# Mutating a nanobody against a CdiI immunity protein

The target is a CdiI immunity protein domain-containing protein from Paludifilum halophilum.

Target sequence: MCDQEKIKDEMFDFLASEFHQDIESPEEALQELIRESDYIVLDNTLKFIKKFLELKISQEEKSEFIKEHACIYFPAIGMTPLEWLKKIATDLEQSVKVKKAEEKGR

Starting nanobody, numbered sequentially along the chain: QVQLVESGGGLVQAGGSLRLSCAASGFTVSKYNMWWYRQAPGKEREWVAAIFSIGGITWYADSVKGRFTISRDNAKNTVYLQMNSLKPEDTAVYYCNVLIPVGLFEYDEYWGQGTQVTVSA

Computed backbone of the complex, before any changes:
Amino acid sequence: MCDQEKIKDEMFDFLASEFHQDIESPEEALQELIRESDYIVLDNTLKFIKKFLELKISQEEKSEFIKEHACIYFPAIGMTPLEWLKKIATDLEQSVKVKKAEEKGR
Amino acid sequence: QVQLVESGGGLVQAGGSLRLSCAASGFTVSKYNMWWYRQAPGKEREWVAAIFSIGGITWYADSVKGRFTISRDNAKNTVYLQMNSLKPEDTAVYYCNVLIPVGLFEYDEYWGQGTQVTVSA
Repeated sequence: MCDQEKIKDEMFDFLASEFHQDIESPEEALQELIRESDYIVLDNTLKFIKKFLELKISQEEKSEFIKEHACIYFPAIGMTPLEWLKKIATDLEQSVKVKKAEEKGR
Repeated sequence: QVQLVESGGGLVQAGGSLRLSCAASGFTVSKYNMWWYRQAPGKEREWVAAIFSIGGITWYADSVKGRFTISRDNAKNTVYLQMNSLKPEDTAVYYCNVLIPVGLFEYDEYWGQGTQVTVSA
């Protein structure tokens, strides 16, 4: 229970800060996050997204949490909230790969 | 079946240009992040450039920034690497690569056979 609340608190902070009411679009917001963050920040983001996705709560509960805290109209992007979160997690994970490669190239 | 086929390599003088192609089949290139790597003799394979499905964001290793440009042509299902101002240290076999999700944080990784680029002094 305490771990679940910490995971939800981190997930709320992420969704509310990165996908707020003033973004141009969810895609643009994600592009900016990837561009502006170092790989340590992105890797930490991935860790709590993974923990959220692994919570022992229903898929509907996860979807409602995402829908409540991200300022995104999901029908317009053609995805459920869970589909969207999984897709951005994939983009973030591969962005960590490129960010690490940039660090080694220095 | 997923396949990547690189072409366009060859012998070029320093300062010259080449355009590499990566023809993909079995998947749609615009749906996935696409990568270029290279491997010089006696060295480990190193990342060169990437083009992400999201917004077409492009990324480059410091050693090629300003000289190389990655792009894609969705109609031809092909990714390109335009290489300008080539240097002898760019000599390598160039590979394209894709990671295709098969689960959450699980990927099948695909590589082409590579194309040789040789830059003479």

Nothing here was measured in a lab: all structures and outcomes are computed predictions.

## N97H

The nanobody's N97, in CDR3, only grazes the target's K97. With histidine there, computed binding is essentially unchanged, and the starting design remains the parent. H97 finds no stable contact, and framework residue Y37 loses its hydrogen bond to the target's K97, which suggests that this bond matters little.

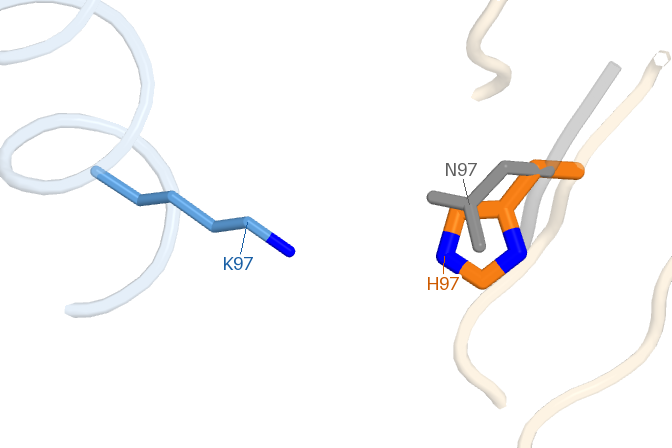
N97H near the target's K97, with the old side chain in gray, the new one in orange and target residues in blue. Dashes in these pictures mark polar contacts in a single prediction; the text goes by what most predictions agree on, which may be fewer bonds.

## I57L

In CDR2, I57 rests against the target's Q31. The predicted effect of leucine is positive, and this variant becomes the parent. L57 lies against the target's I34 instead, while Y37 again loses its hydrogen bond. Leucine branches farther from the backbone than isoleucine, which may help it reach this hydrophobic partner.

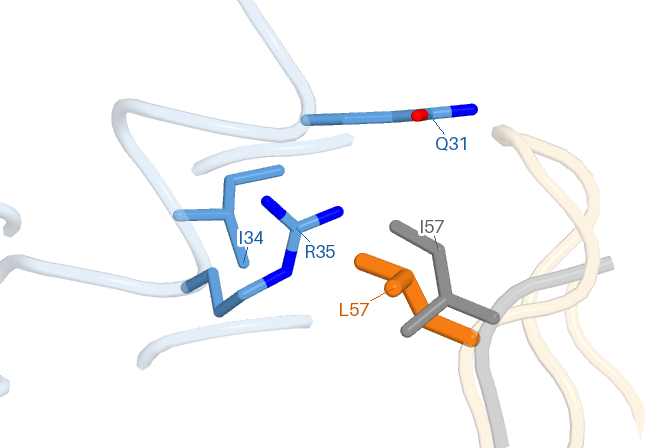
I57L with the target's Q31, I34 and R35.

## I54R + F105H + Y107T

I54 in CDR2 touches the target's E27, L30 and Q31. In CDR3, F105 sits against target residues L46, K50, A89 and E93, while Y107 contacts T90, E93 and Q94 and hydrogen-bonds to E93.

Predicted affinity falls sharply, and the model cannot place the nanobody reliably. Losing nonpolar surface in both loops is a plausible cause, though no single mutation can be blamed.

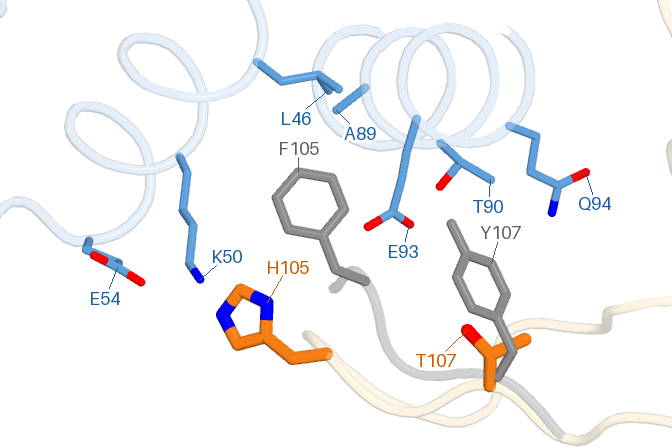
F105H and Y107T laid onto the parent's pose, near the target's L46, K50, T90 and E93.

## N33D + F52W + L104Y

N33 in CDR1 hydrogen-bonds to the target's Q94, F52 in CDR2 covers the target's Q94, S95 and V98, and L104 in CDR3 touches the target's L53.

The variant scores far below the parent, with no trustworthy binding geometry. Larger rings may crowd the interface, or aspartate may be unwelcome on this acid-rich target.

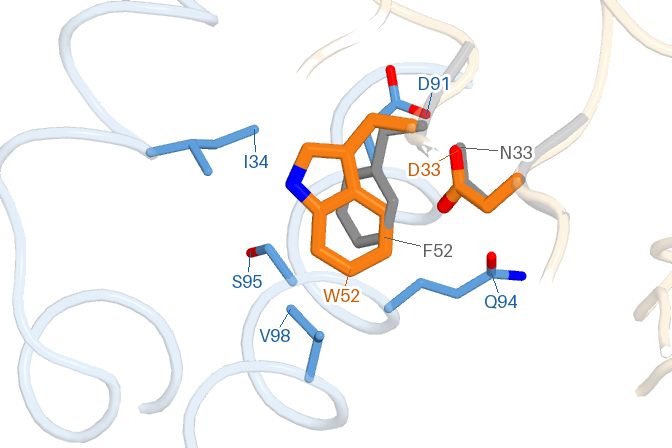
F52W and N33D laid onto the parent's pose, with the target's D91, Q94, S95 and V98.

## I54T + L57R + L99E

The nanobody's I54 meets the target around L30, L57 leans on the target's I34, and L99 in CDR3 lies against the target's Q94.

Computed binding goes down steeply, and the docking becomes uncertain. Each mutation makes a hydrophobic side chain polar or charged, which probably suits the target's L30 and I34 poorly.

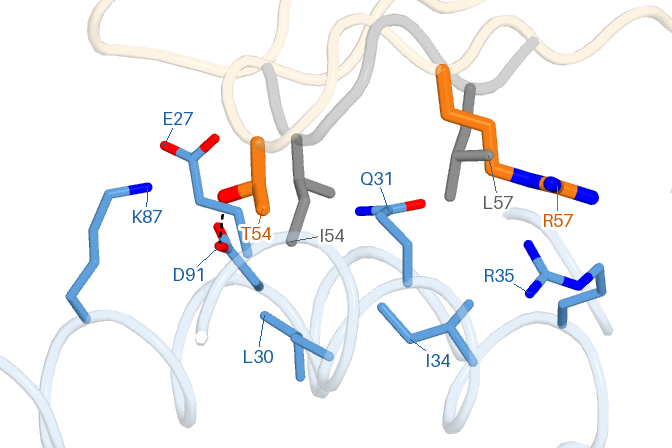
I54T and L57R with the target's E27, L30, Q31 and I34.

## F52E + I54V + G55A

These mutations all fall in CDR2, where F52 covers the target's Q94, S95 and V98, I54 touches its E27, L30 and Q31, and the G55 backbone hydrogen-bonds to its E27.

This combination comes out far behind in the prediction, without a dependable pose. A charge beside the target's V98 could be costly, as could losing glycine's flexibility, but the effects cannot be separated.

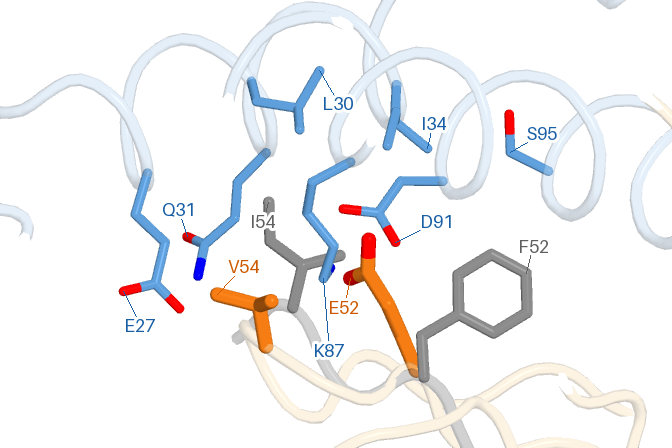
F52E and I54V laid onto the parent's pose, near the target's L30, I34, D91 and S95.

## F52S

Here only the nanobody's F52 changes, exchanging the ring that covers the target's Q94, S95 and V98 for a small hydroxyl side chain. The predicted effect is strongly negative.

S52 holds no lasting contact, and the nanobody's W59 and D62 let go of the target's K99 and G105, respectively. Elsewhere, I54 reaches the target's D91, and the nanobody's L99 gains contact with the target's K97 and a backbone hydrogen bond to Q94. These gains do not compensate, so the ring appears to be an anchor.

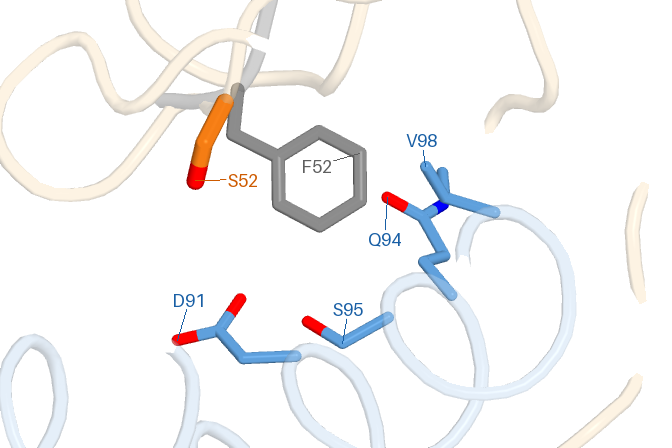
F52S with the target's D91, Q94, S95 and V98.

## N33D + I54L + L99I

The nanobody's N33 and L99 both contact the target's Q94, and I54 lies against the target's E27, L30 and Q31.

Predicted affinity falls a long way, and no convincing complex emerges. Both variants containing N33D fare badly, perhaps because of the added charge, but swapping leucine and isoleucine also alters shape, so the cause stays open.

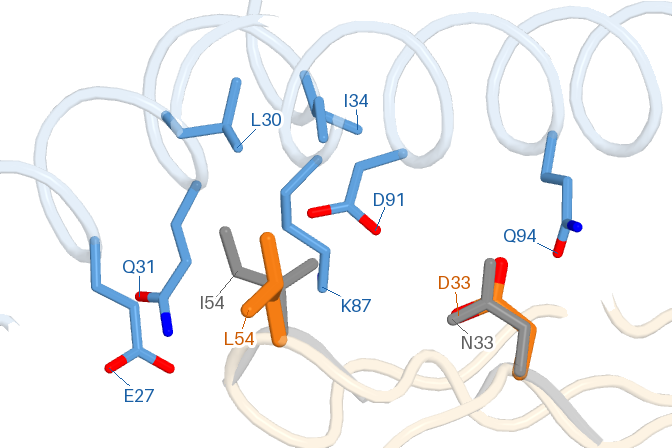
I54L and N33D laid onto the parent's pose, with the target's L30, Q31, D91 and Q94.

## F52L + L104F + Y107M

In the parent, F52 covers the target around V98, L104 touches the target's L53, and Y107 hydrogen-bonds to the target's E93.

The variant scores far below the parent and has no reliable placement. The replacements are all hydrophobic, so hydrophobicity alone seems insufficient: ring shape or the tyrosine hydroxyl may also count.

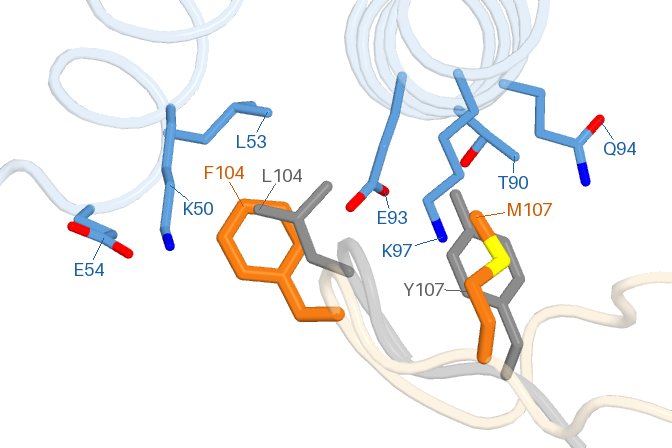
Y107M and L104F near the target's L53, T90, E93 and Q94.

## G55Y + L104I + F105I

G55 offers its backbone to the target's E27, while L104 contacts the target's L53 and F105 sits among its L46, K50, A89 and E93.

Computed binding goes down heavily, leaving the pose unresolved. Tyrosine may not fit the CDR2 turn, and isoleucine may fill the F105 site less well than a flat ring.

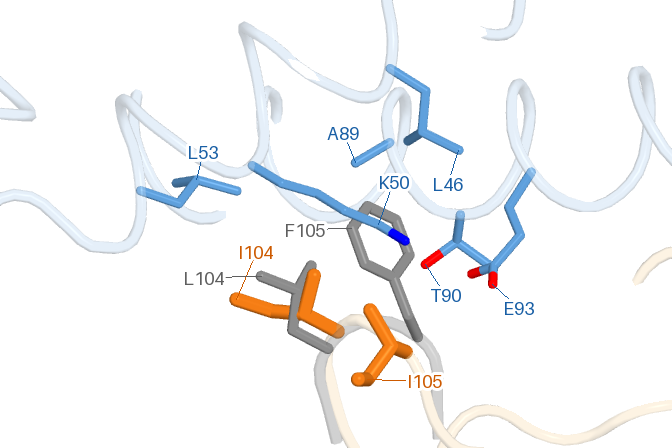
F105I and L104I with the target's L46, K50, L53 and A89.

## F52Y + L57N + Y107L

The nanobody's F52 lies over the target's Q94, S95 and V98, L57 touches its I34, and Y107 hydrogen-bonds to its E93.

The predicted effect is large and negative, and the model settles on no clear arrangement. Possibly the added polar groups sit badly in CDR2, while leucine cannot supply the tyrosine's hydrogen bond.

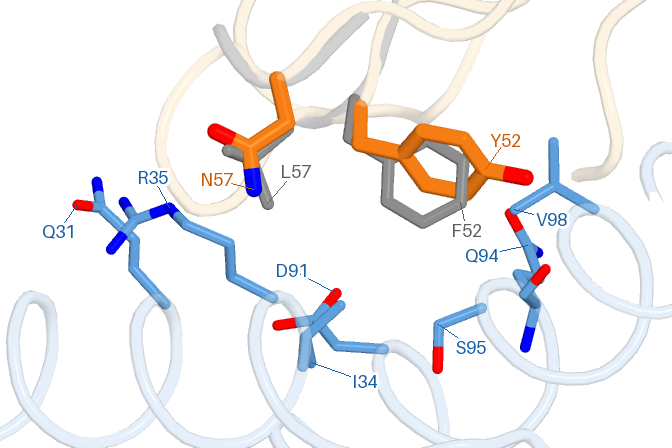
F52Y and L57N laid onto the parent's pose, near the target's Q31, I34, S95 and V98.

## Y107H

The nanobody's Y107 lies along the target's T90, E93 and Q94, hydrogen-bonding to E93. Histidine comes out behind in the prediction. It only brushes those residues and the hydrogen bond is gone, probably because the shorter side chain lacks tyrosine's reach.

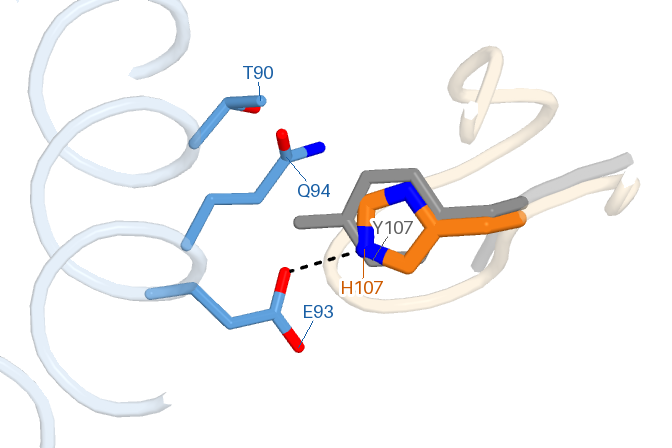
Y107H with the target's T90, E93 and Q94.

## G55R

G55 has no side chain and hydrogen-bonds to the target's E27 through its backbone. With arginine, predicted affinity falls markedly.

R55 contacts the target's E27, E28 and Q31 and hydrogen-bonds to Q31, but the nanobody's L57 comes away from the target's I34. A positive charge beside glutamates looks attractive, yet replacing glycine may distort the loop at the expense of hydrophobic packing.

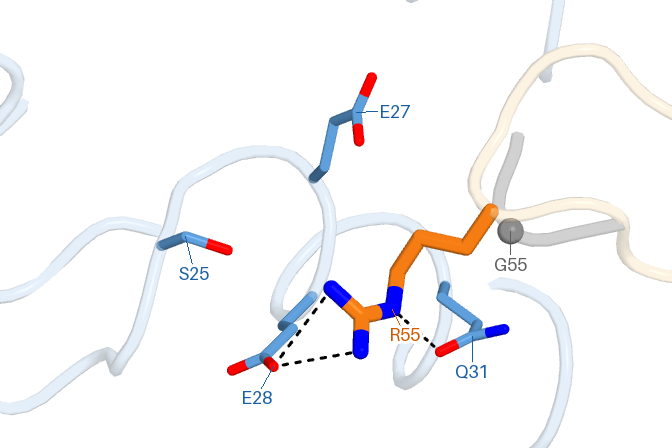
G55R with the target's S25, E27, E28 and Q31.

## S53N + I54V + L99Q

In CDR2, S53 skims the target's K87 and D91, and I54 touches its E27, L30 and Q31. In CDR3, L99 rests on the target's Q94. Computed binding goes up, and this variant becomes the parent.

N53 stays at the margin, while V54 contacts the target's L30, Q31, I34 and D91. Q99 and Y107 both gain hydrogen bonds to the target's Q94. N33 loses hold of that residue, and Y107 stops packing against the target's E93 but keeps its hydrogen bond there.

Valine may nestle better between the target's helices, and glutamine offers a polar partner that leucine could not. None of the mutations is tested alone, so the credit belongs to the set.

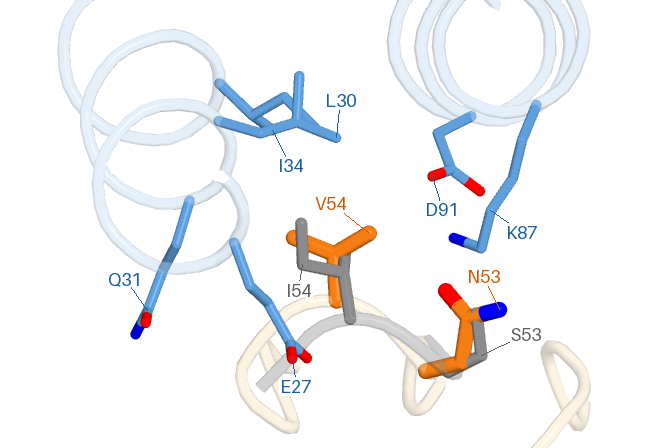
I54V and S53N with the target's L30, Q31, I34, K87 and D91.

## G55R + F105Y + Y107N

In the new parent, G55 lightly touches the target's E27 and Q31, F105 keeps its site by the target's L46 and A89, and Y107 hydrogen-bonds to the target's E93 and Q94.

This variant scores far below the parent, with no credible docking. That agrees with the earlier cost of G55R and of shortening Y107, although each mutation's share is unknown.

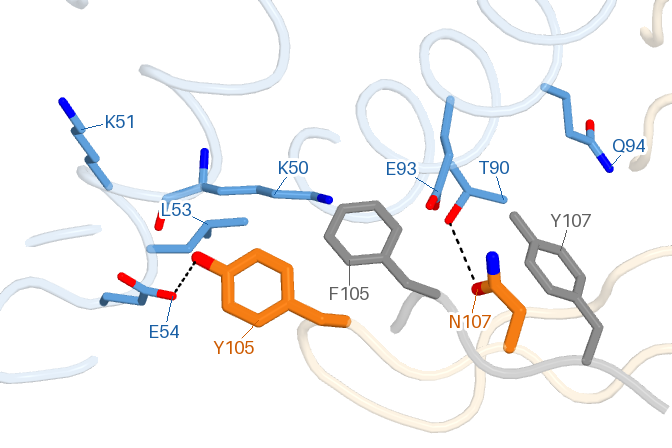
F105Y and Y107N near the target's K50, T90, E93 and Q94.

## F52L

Leucine replaces the nanobody's F52 over the target's Q94, S95 and V98, this time alone. Computed binding goes down sharply.

L52 retains only the target's V98, and the nanobody's W47 and W59 lose the target's V98 and I34, respectively. New hydrogen bonds, from N53 to the target's D91 and from Q99 to the target's K97, do not make up for it. The phenyl ring probably both covers the helix and supports the neighboring tryptophans.

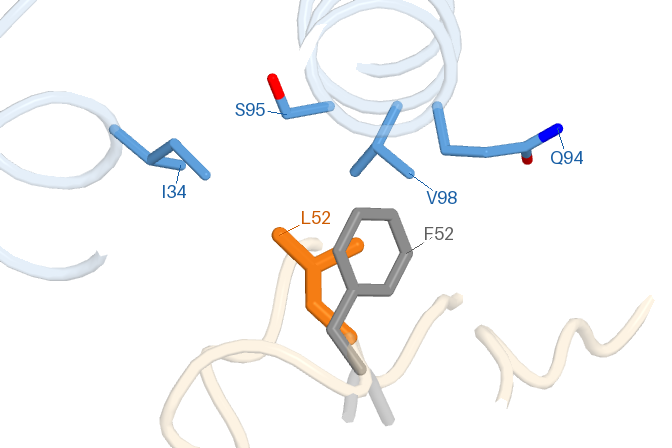
F52L with the target's I34, Q94, S95 and V98.

## N53L

The nanobody's N53 makes only glancing contact with the target's E27, K87 and D91. Leucine comes out behind in the prediction, and just brushes K87. Such faint contacts hardly explain the loss, though a hydrophobic side chain may be ill suited to these charged surroundings.

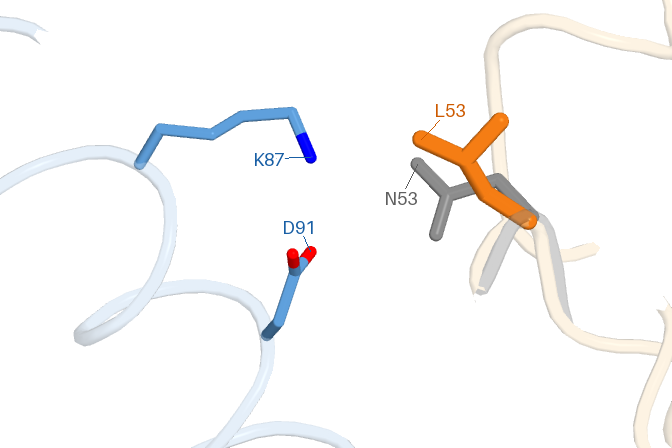
N53L with the target's K87 and D91.

## A50H + L104R + F105D

A50 in CDR2 grazes the target's V98, L104 now rests on the target's K86, and F105 lies among the target's L46, K50, A89 and E93.

Predicted affinity falls drastically, and the pose cannot be trusted. In the parent's geometry, arginine would face a lysine, aspartate would approach a glutamate, and histidine could crowd V98. Any of these might contribute.

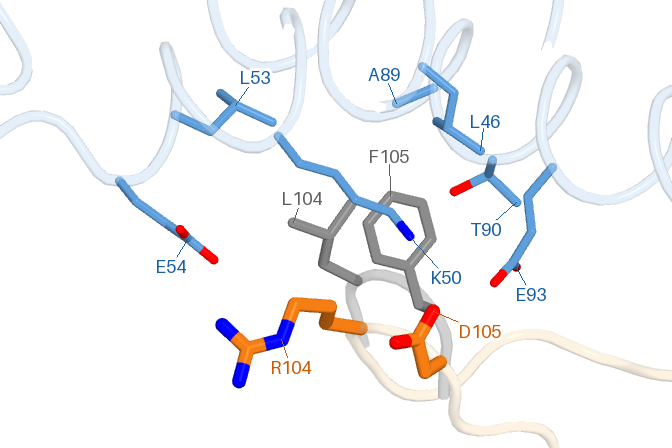
F105D and L104R laid onto the parent's pose, near the target's K50, L53, A89 and E93.

## F105Y

This mutation adds a hydroxyl to the nanobody's F105, whose ring contacts the target's L46, K50, A89 and E93. The predicted effect is negative.

Y105 keeps only the target's K50. The nanobody's N33 regains its hydrogen bond to the target's Q94, P101 touches T90, and Y107 packs on E93 again while losing its bond to Q94. The hydroxyl likely fits poorly by the target's nonpolar L46 and A89, shifting the loop.

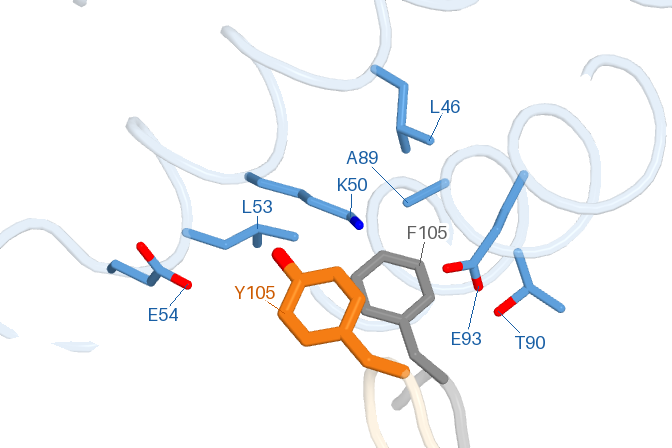
F105Y with the target's L46, K50, A89 and E93.

## What this target wants from a binder

The best design carries S53N + I54V + I57L + L99Q. It comes out far ahead of the start in the prediction, and its modelled interface is moderately confident.

Final sequence: QVQLVESGGGLVQAGGSLRLSCAASGFTVSKYNMWWYRQAPGKEREWVAAIFNVGGLTWYADSVKGRFTISRDNAKNTVYLQMNSLKPEDTAVYYCNVQIPVGLFEYDEYWGQGTQVTVSA

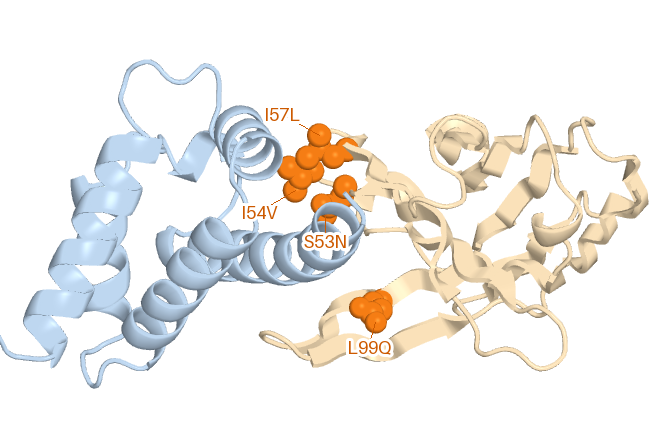
The final complex, with the target in pale blue, the nanobody in pale orange and side chains that differ from the start as orange spheres.

The predictions favor hydrophobic cover over the target's L30, I34 and V98. The nanobody's F52 is central, since neither serine nor leucine can stand in for it, and W35, W47 and W59 join it around V98. Valine at 54 and leucine at 57 meet the target's Q31 and I34. Within the same loop, glycine is preferred to arginine at 55, and asparagine to leucine at 53.

In CDR3, the predictions favor phenylalanine at 105 against the target's L46 and A89, and tyrosine at 107 reaching its E93 and Q94. Glutamine at 99 also hydrogen-bonds to Q94, though its separate value is untested. The same goes for L104 on the target's K86, framework D62 on its G105, and the salt bridge from framework K65 to its E102.

The changes to avoid are shrinking the rings at nanobody positions 52 and 107, adding a hydroxyl at 105, and putting a bulky side chain at 55. In these predictions, new hydrogen bonds do not repay the loss of well-fitted hydrophobic packing.